Researcher: The starting design is a nanobody against a BolA family transcriptional regulator from an unclassified Leptospira.

Target: MRTTRIKNLLTDNFSPSKMEIIDFTNEHRGHSGQDGSDETHIRLHIGGEVFEDLTLLESHRRIQDCLKAEFASGLHALEIHILK

Starting nanobody: QVKLEESGGGLVQAGRSLRLSCAASEHITFYMTAGWFRQAPGKERESVAVIDLFFFIRSYADSVKGRFTISRDNAKKTLYLQMNSLKPEDTAVYYCAASDGFRINEYSWGQGTQVTVSS

The predicted pose of the binder on its target:
Amino acid sequence: MRTTRIKNLLTDNFSPSKMEIIDFTNEHRGHSGQDGSDETHIRLHIGGEVFEDLTLLESHRRIQDCLKAEFASGLHALEIHILK
Amino acid sequence: QVKLEESGGGLVQAGRSLRLSCAASEHITFYMTAGWFRQAPGKERESVAVIDLFFFIRSYADSVKGRFTISRDNAKKTLYLQMNSLKPEDTAVYYCAASDGFRINEYSWGQGTQVTVSS
Repeated sequence: MRTTRIKNLLTDNFSPSKMEIIDFTNEHRGHSGQDGSDETHIRLHIGGEVFEDLTLLESHRRIQDCLKAEFASGLHALEIHILK
Repeated sequence: QVKLEESGGGLVQAGRSLRLSCAASEHITFYMTAGWFRQAPGKERESVAVIDLFFFIRSYADSVKGRFTISRDNAKKTLYLQMNSLKPEDTAVYYCAASDGFRINEYSWGQGTQVTVSS
């Protein structure tokens, strides 16, 4: 499952104290149906000590880099909410 | 070189909404990261929302807590910030910023638009 892989990657890289991963692919029908996979649209709520010292852009970039293999394998859209 | 012009600021009561617009001279979402930043008096400029066209990623700071939505309209070359449930602490000058996609850490900035939220 993509959500399980994302959970493991984010846990390993950020040790978050708060995390919720929501598959919202059904809200965006027609945007993602071409790749044939599920879990193409992910909403992430994430917080932890590492994010306290980062700007939003720095957090955005680090999460994007952490998940780059998922974008290569069918993740189409990611919505990130940084919790502080 | 992209030129950015913010509009839509003003004085509003707490609890109300505003939509900020950022008009661009070029397609701001083509190979670009773009965002909205704000600076309150005596505070450092902070990013509140970021959008990345290449990976279809949107990110939001905790301080806006699901109240703000960043979006774009490529046909109008415009970036938007929908600000709902405004609070006095949202009072700031709001700036849009964009990167041209080849120099991802180099931003073009707008002039800013004042948002003042009264209680």

How does it sit?

Modeller: The structures are models, and every effect on binding is predicted from them, not measured. Numbering runs sequentially along each chain.

The binder's CDR2 and adjoining framework run alongside a target strand, with Phe56, Arg58, Tyr60 and Asp62 making backbone hydrogen bonds to the target's Leu78, Ile80 and Ile82. Beside the strand, a target helix presents Leu56, Leu57, His60, Arg61 and Gln64 to side chains from all three CDRs.

Researcher: What does T33Y+S99K do?

Modeller: It is predicted to bind far worse. The binder's Thr33, in CDR1, hydrogen-bonds to the target's Arg61, while Ser99 in CDR3 has no lasting contact. Both become larger, and the mutant has no reliable pose, so neither mutation can be singled out. The starting design remains the incumbent, the best so far.

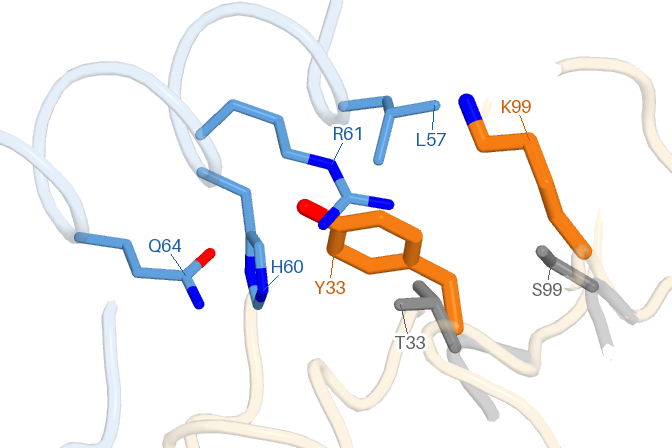
T33Y+S99K overlaid on the earlier pose near Leu57, His60, Arg61 and Gln64, with old side chains gray, new ones orange and target residues blue. Dashes in these pictures mark polar contacts in a single prediction; some don't hold up in repeat predictions, and the text doesn't count them.

Researcher: And V50M+D52N, in CDR2?

Modeller: This is a much poorer predicted binder and is dropped. The binder's Val50 rests against the target's Leu56 and His60, and Asp52 grazes His60 and Gln64. The mutant's placement is uncertain. A longer methionine might crowd the helix, but its effect is not separated from the asparagine's.

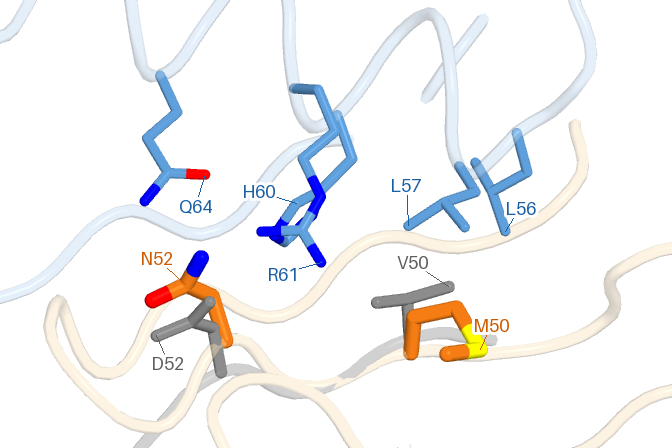
V50M+D52N overlaid on the earlier pose, with the target's Leu56, Leu57, His60, Arg61 and Gln64.

Researcher: What about M32D+T33Y, in CDR1?

Modeller: It is predicted to bind better and becomes the incumbent. The binder's Tyr33 trades threonine's hydrogen bond to Arg61 for packing against the target's Leu57, His60 and Arg61, plus a hydrogen bond to Gln64. Position 32 has no persistent contact before or after. A ring covering more helix is a plausible explanation, though the mutations arrive together. Since tyrosine fits here, Lys99 becomes the likelier problem in the first mutant.

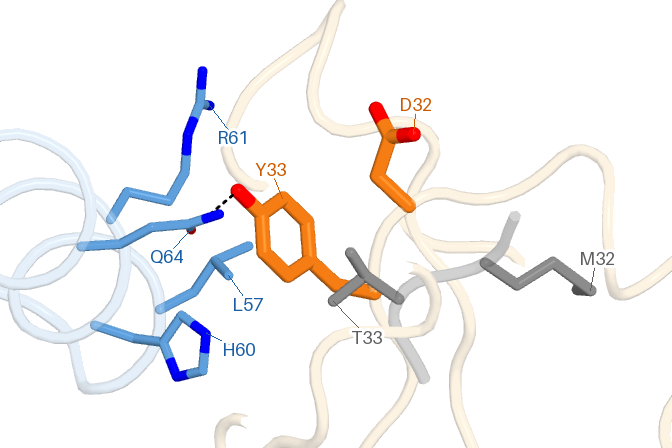
M32D+T33Y, with the target's Leu57, His60, Arg61 and Gln64.

Researcher: How does I104R fare?

Modeller: It is expected to be a weaker binder, so Ile104 stays. This CDR3 isoleucine lies against the target's Arg61. Arginine keeps that contact but brings two positive charges together, and their repulsion probably accounts for the loss.

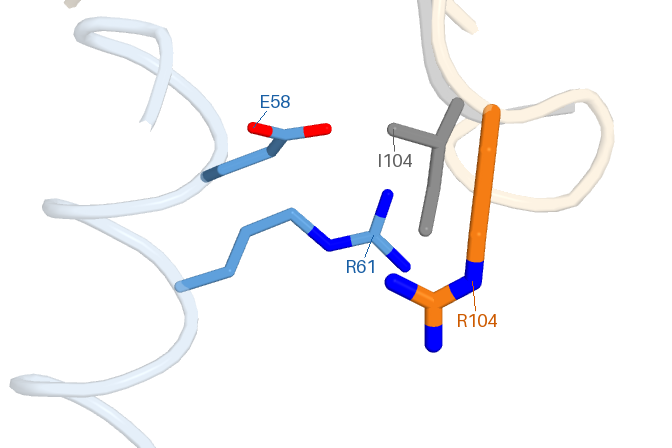
I104R, with the target's Glu58 and Arg61.

Researcher: And Y33K?

Modeller: It is predicted to weaken binding greatly, and tyrosine is kept. The binder's Tyr33 spans the target's Leu57, His60 and Arg61, whereas the lysine mutant cannot be placed with confidence. Lysine lacks the flat ring and would put a positive charge near Arg61; either could matter.

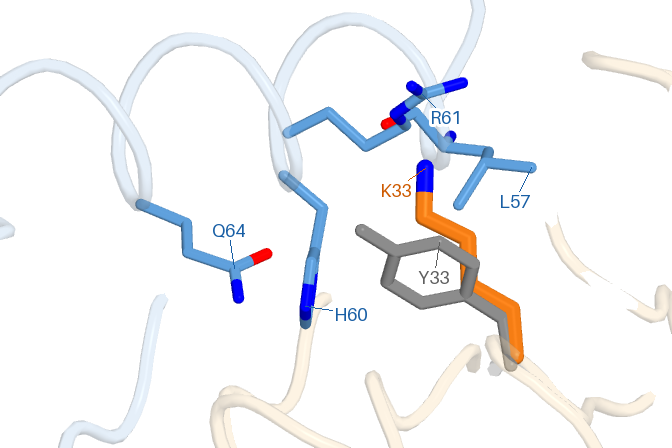
Y33K overlaid on the earlier pose, with the target's Leu57, His60, Arg61 and Gln64.

Researcher: What happens with D100R, in CDR3?

Modeller: This is a better predicted binder and takes over as incumbent. Neither aspartate nor arginine at the binder's position 100 touches the target consistently, so the contacts do not explain the gain.

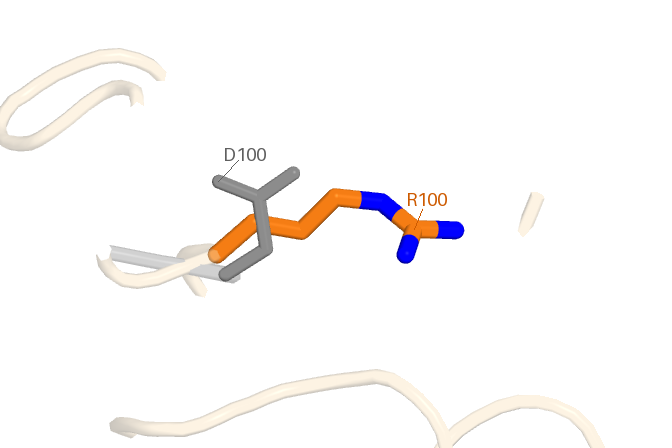
D100R, with no target residue near enough to draw.

Researcher: What about V50A?

Modeller: It is predicted to bind much worse and is set aside. The binder's Val50 nestles against the target's Leu56, Leu57 and His60, while alanine only brushes them. Removing two methyl groups probably leaves a gap against this largely hydrophobic patch.

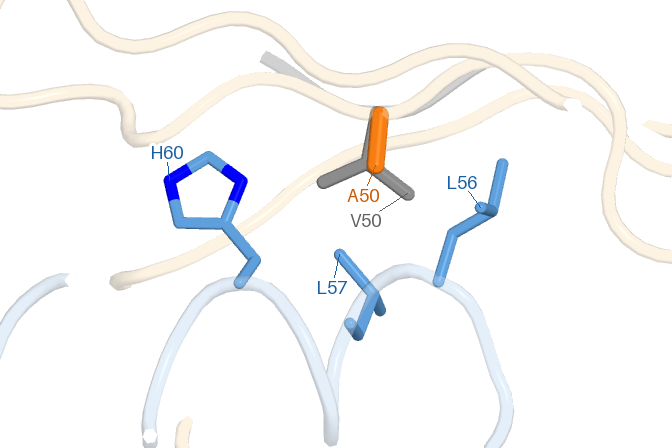
V50A, with the target's Leu56, Leu57 and His60.

Researcher: And F56M?

Modeller: The mutant is expected to be a far weaker binder, so Phe56 stays. This binder residue lies against the target's His76 and Ala77 and shares a backbone hydrogen bond with Leu78. With methionine, no dependable pose emerges. Methionine could make the same backbone bond, which suggests that the ring helps seat this end of the strand.

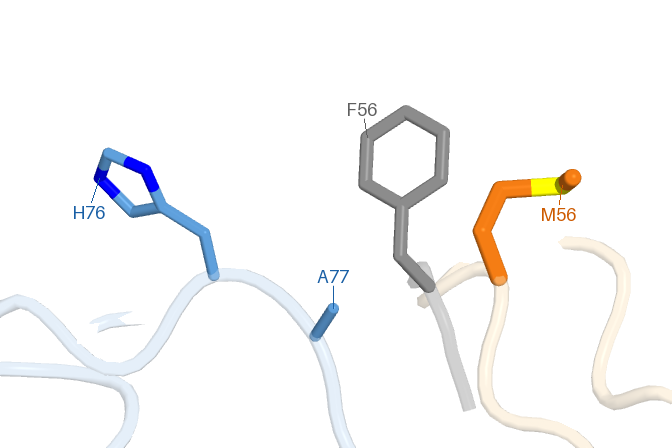
F56M, with the target's His76 and Ala77.

Researcher: How does Y33F+S59I compare?

Modeller: It is a far poorer predicted binder, and neither mutation is kept. The binder's Tyr33 covers the target's Leu57, His60 and Arg61, while Ser59 touches Leu56 and His60 and hydrogen-bonds to the latter. The mutant's pose is unresolved. Phenylalanine keeps the ring, whereas isoleucine adds bulk and has no hydroxyl, so I suspect position 59 more, without a mutant to isolate it.

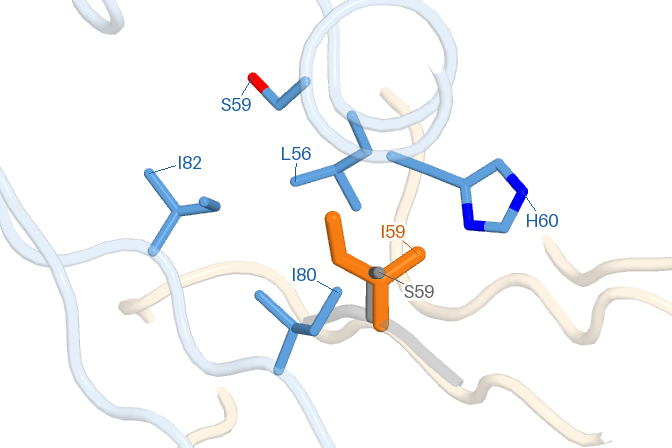
S59I, with the target's Leu56, Ser59, His60, Ile80 and Ile82.

Researcher: What does F55I+I57Y do in CDR2?

Modeller: It is predicted to weaken binding sharply, leaving the incumbent in place. The binder's Phe55 only skims the target's Gln64, but Ile57 sits between helix and strand, against His60, Gln64, Phe71 and Leu78. The mutant has no trustworthy pose. Tyrosine may be too bulky for that space, although F55I could contribute.

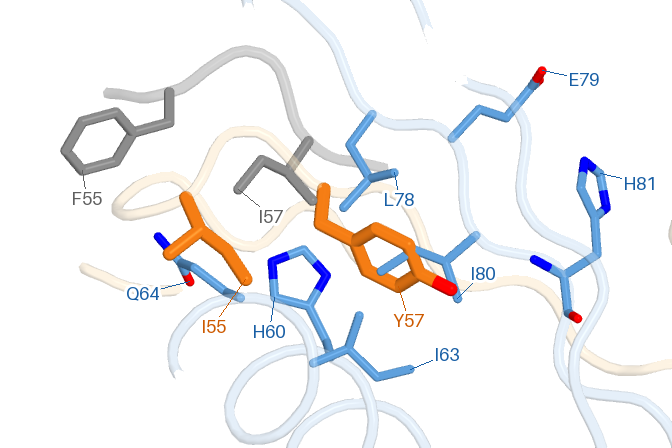
F55I+I57Y overlaid on the earlier pose, with target residues including His60, Gln64, Leu78 and Ile80.

Researcher: And Y107D, in CDR3?

Modeller: It is predicted to bind far worse, so Tyr107 is retained. The binder's tyrosine leans on the target's Leu57, and aspartate loses that contact. The binder's Gly101 and Ile104 also let go of the target's Arg61. New packing, of the binder's Phe102 on Arg61 and its Ile57 on the target's Ile80, apparently does not compensate. A short, charged side chain is a poor partner for leucine.

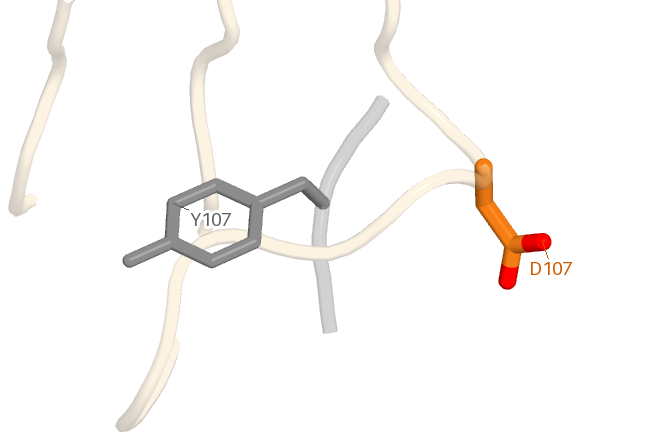
Y107D, with the old binder overlaid on the new pose and no target residue near enough to draw.

Researcher: What about Y33E+F56S?

Modeller: This is expected to be a much weaker binder and is discarded. It removes two binder rings, Tyr33 from the target's helix and Phe56 from His76 and Ala77, and no convincing pose remains. Glutamate might seem a partner for the target's Arg61, but nothing here shows such a pairing. Either lost ring could be responsible.

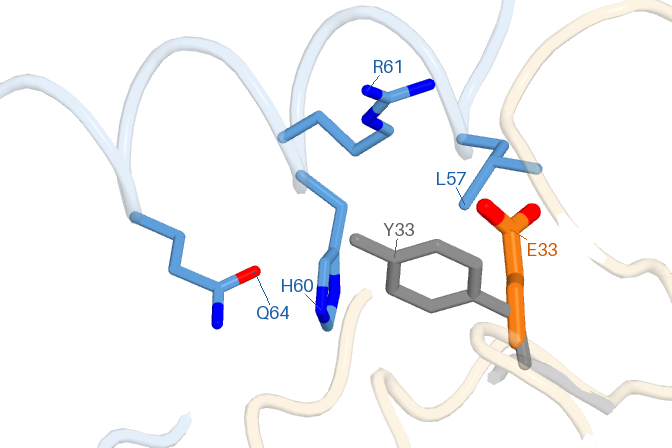
Y33E overlaid on the earlier pose, with the target's Leu57, His60, Arg61 and Gln64.

Researcher: How does I104P fare?

Modeller: It is predicted to weaken binding substantially, and isoleucine stays. The binder's Ile104 now contacts the target's Glu58 and Arg61. Proline keeps only Arg61, and the backbone hydrogen bond from the binder's Gly101 to that arginine disappears. Proline's constrained backbone may reshape CDR3.

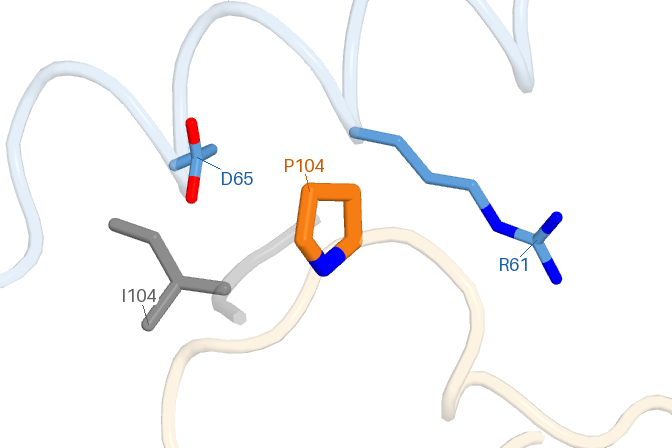
I104P, with the old binder overlaid on the new pose and the target's Arg61 and Asp65.

Researcher: And D52S+R58T?

Modeller: The pair is predicted to strengthen binding and gives the new incumbent. The binder's Asp52 hydrogen-bonds to the target's Gln64, while Ser52 bonds to both Gln64 and His60. Thr58 gives up arginine's salt bridge to the target's Glu79 but keeps the backbone bonds to Leu78 and Ile80, and the binder's Ser59 gains packing against Ile80. Serine may fit the helix more neatly, and threonine generally suits strands, but their contributions cannot be separated.

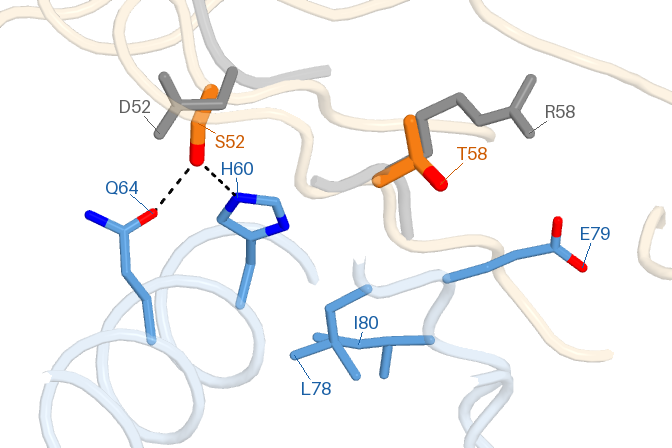
D52S+R58T, with the target's His60, Gln64, Leu78, Glu79 and Ile80.

Researcher: What does F55V do?

Modeller: It is predicted to bind about as well, so the incumbent stands. The binder's Phe55 rests on the target's Gln64, which valine hardly reaches, while the binder's Ile57 picks up contact with Ile80. This ring seems dispensable, which points toward Tyr57 as the trouble in F55I+I57Y.

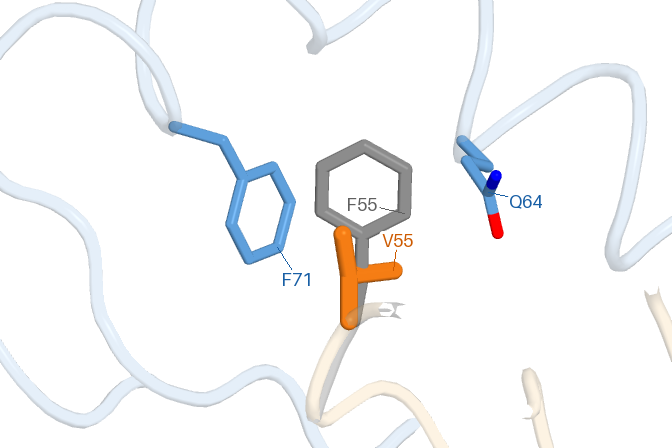
F55V, with the target's Gln64 and Phe71.

Researcher: And V50S?

Modeller: It is a much poorer predicted binder, so valine stays. The binder's Val50 fits against the target's Leu56, Leu57 and His60; with serine, the complex has no well-defined arrangement. As with alanine, a smaller side chain probably underfills the site, and this one is also polar.

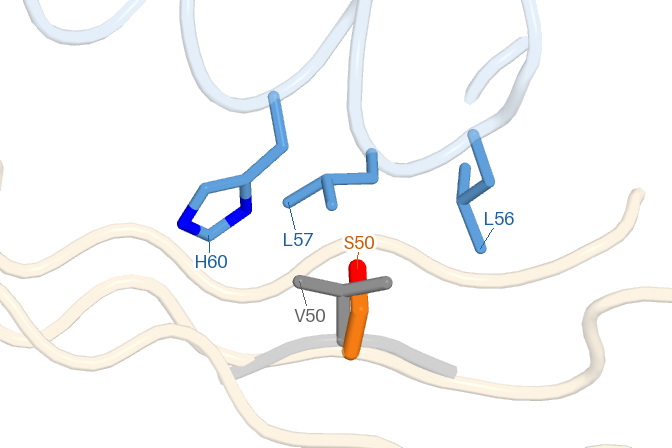
V50S overlaid on the earlier pose, with the target's Leu56, Leu57 and His60.

Researcher: What about S99L+Y107H?

Modeller: Predicted binding is essentially unchanged, and the pair is not adopted. The binder's Leu99 packs against the target's Leu57, which serine only grazes, while His107 largely gives up tyrosine's contact there. The binder also loses Gly101's hydrogen bond to Arg61 and Ile104's contact with Glu58. One position may be taking over from the other in covering Leu57.

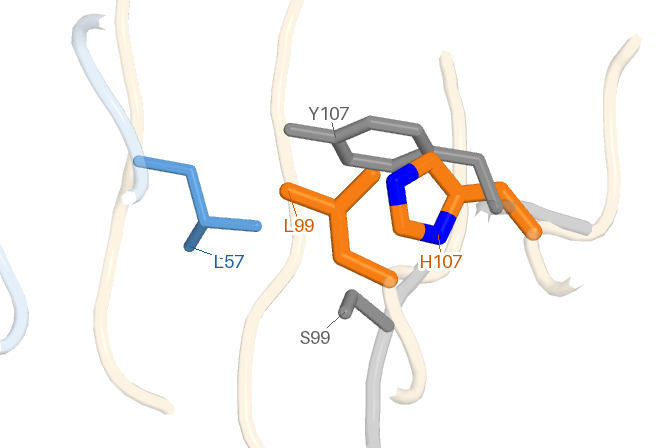
S99L+Y107H, with the target's Leu57.

Researcher: And G101A+I104V?

Modeller: It is expected to be a comparable binder, so the incumbent holds. The binder's Ala101 preserves glycine's backbone hydrogen bond to the target's Arg61. Ile104, here against the target's Leu57 and Glu58, becomes a valine that lightly touches Glu58 and Arg61. Modest size changes seem tolerated in this part of CDR3.

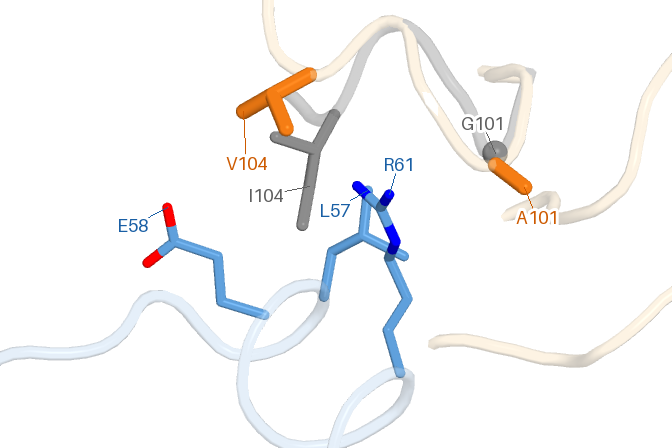
G101A+I104V, with the target's Leu57, Glu58 and Arg61.

Researcher: Which design is best overall?

Modeller: The one carrying M32D+T33Y+D52S+R58T+D100R. It is predicted to bind far better than the start, with a confidently modelled interface.

Final nanobody: QVKLEESGGGLVQAGRSLRLSCAASEHITFYDYAGWFRQAPGKERESVAVISLFFFITSYADSVKGRFTISRDNAKKTLYLQMNSLKPEDTAVYYCAASRGFRINEYSWGQGTQVTVSS

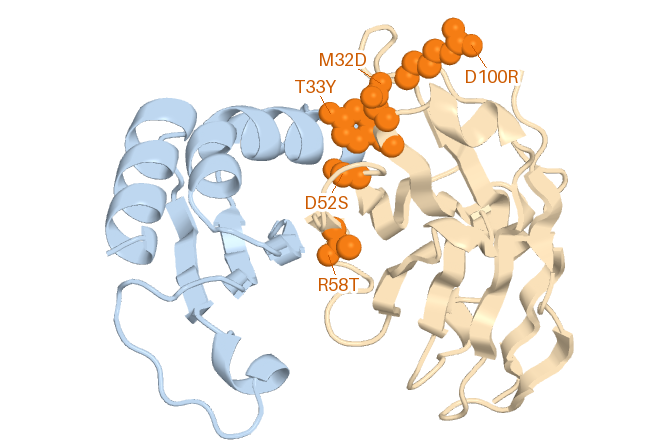
The final complex, with the target pale blue, the binder pale orange and side chains that differ from the start as orange spheres.

Researcher: What does this target want from a binder?

Modeller: The predictions favor pairing with its edge strand while covering the neighbouring helix. Binder positions 56, 58, 60 and 62 supply the backbone bonds, and the salt bridge to the target's Glu79 appears optional. The favored binder keeps an aromatic ring at 56 and isoleucine at 57, between strand and helix.

Against the helix, the predictions favor valine at binder position 50 and tyrosine at 33, with small hydroxyl side chains at 52 and 59 bonding to the target's His60. The evidence for 52, 57 and 59 comes only from paired mutations. CDR3 should cover the target's Leu57 with a hydrophobic side chain, through Tyr107 or perhaps Leu99, and carry isoleucine or valine at 104. Arg100 is favored for reasons the contacts leave open, while position 55 is more forgiving.

The changes to avoid are shrinking Val50, losing the rings at 33 or 56, and placing aspartate at 107, proline at 104 or a positive charge beside the target's Arg61.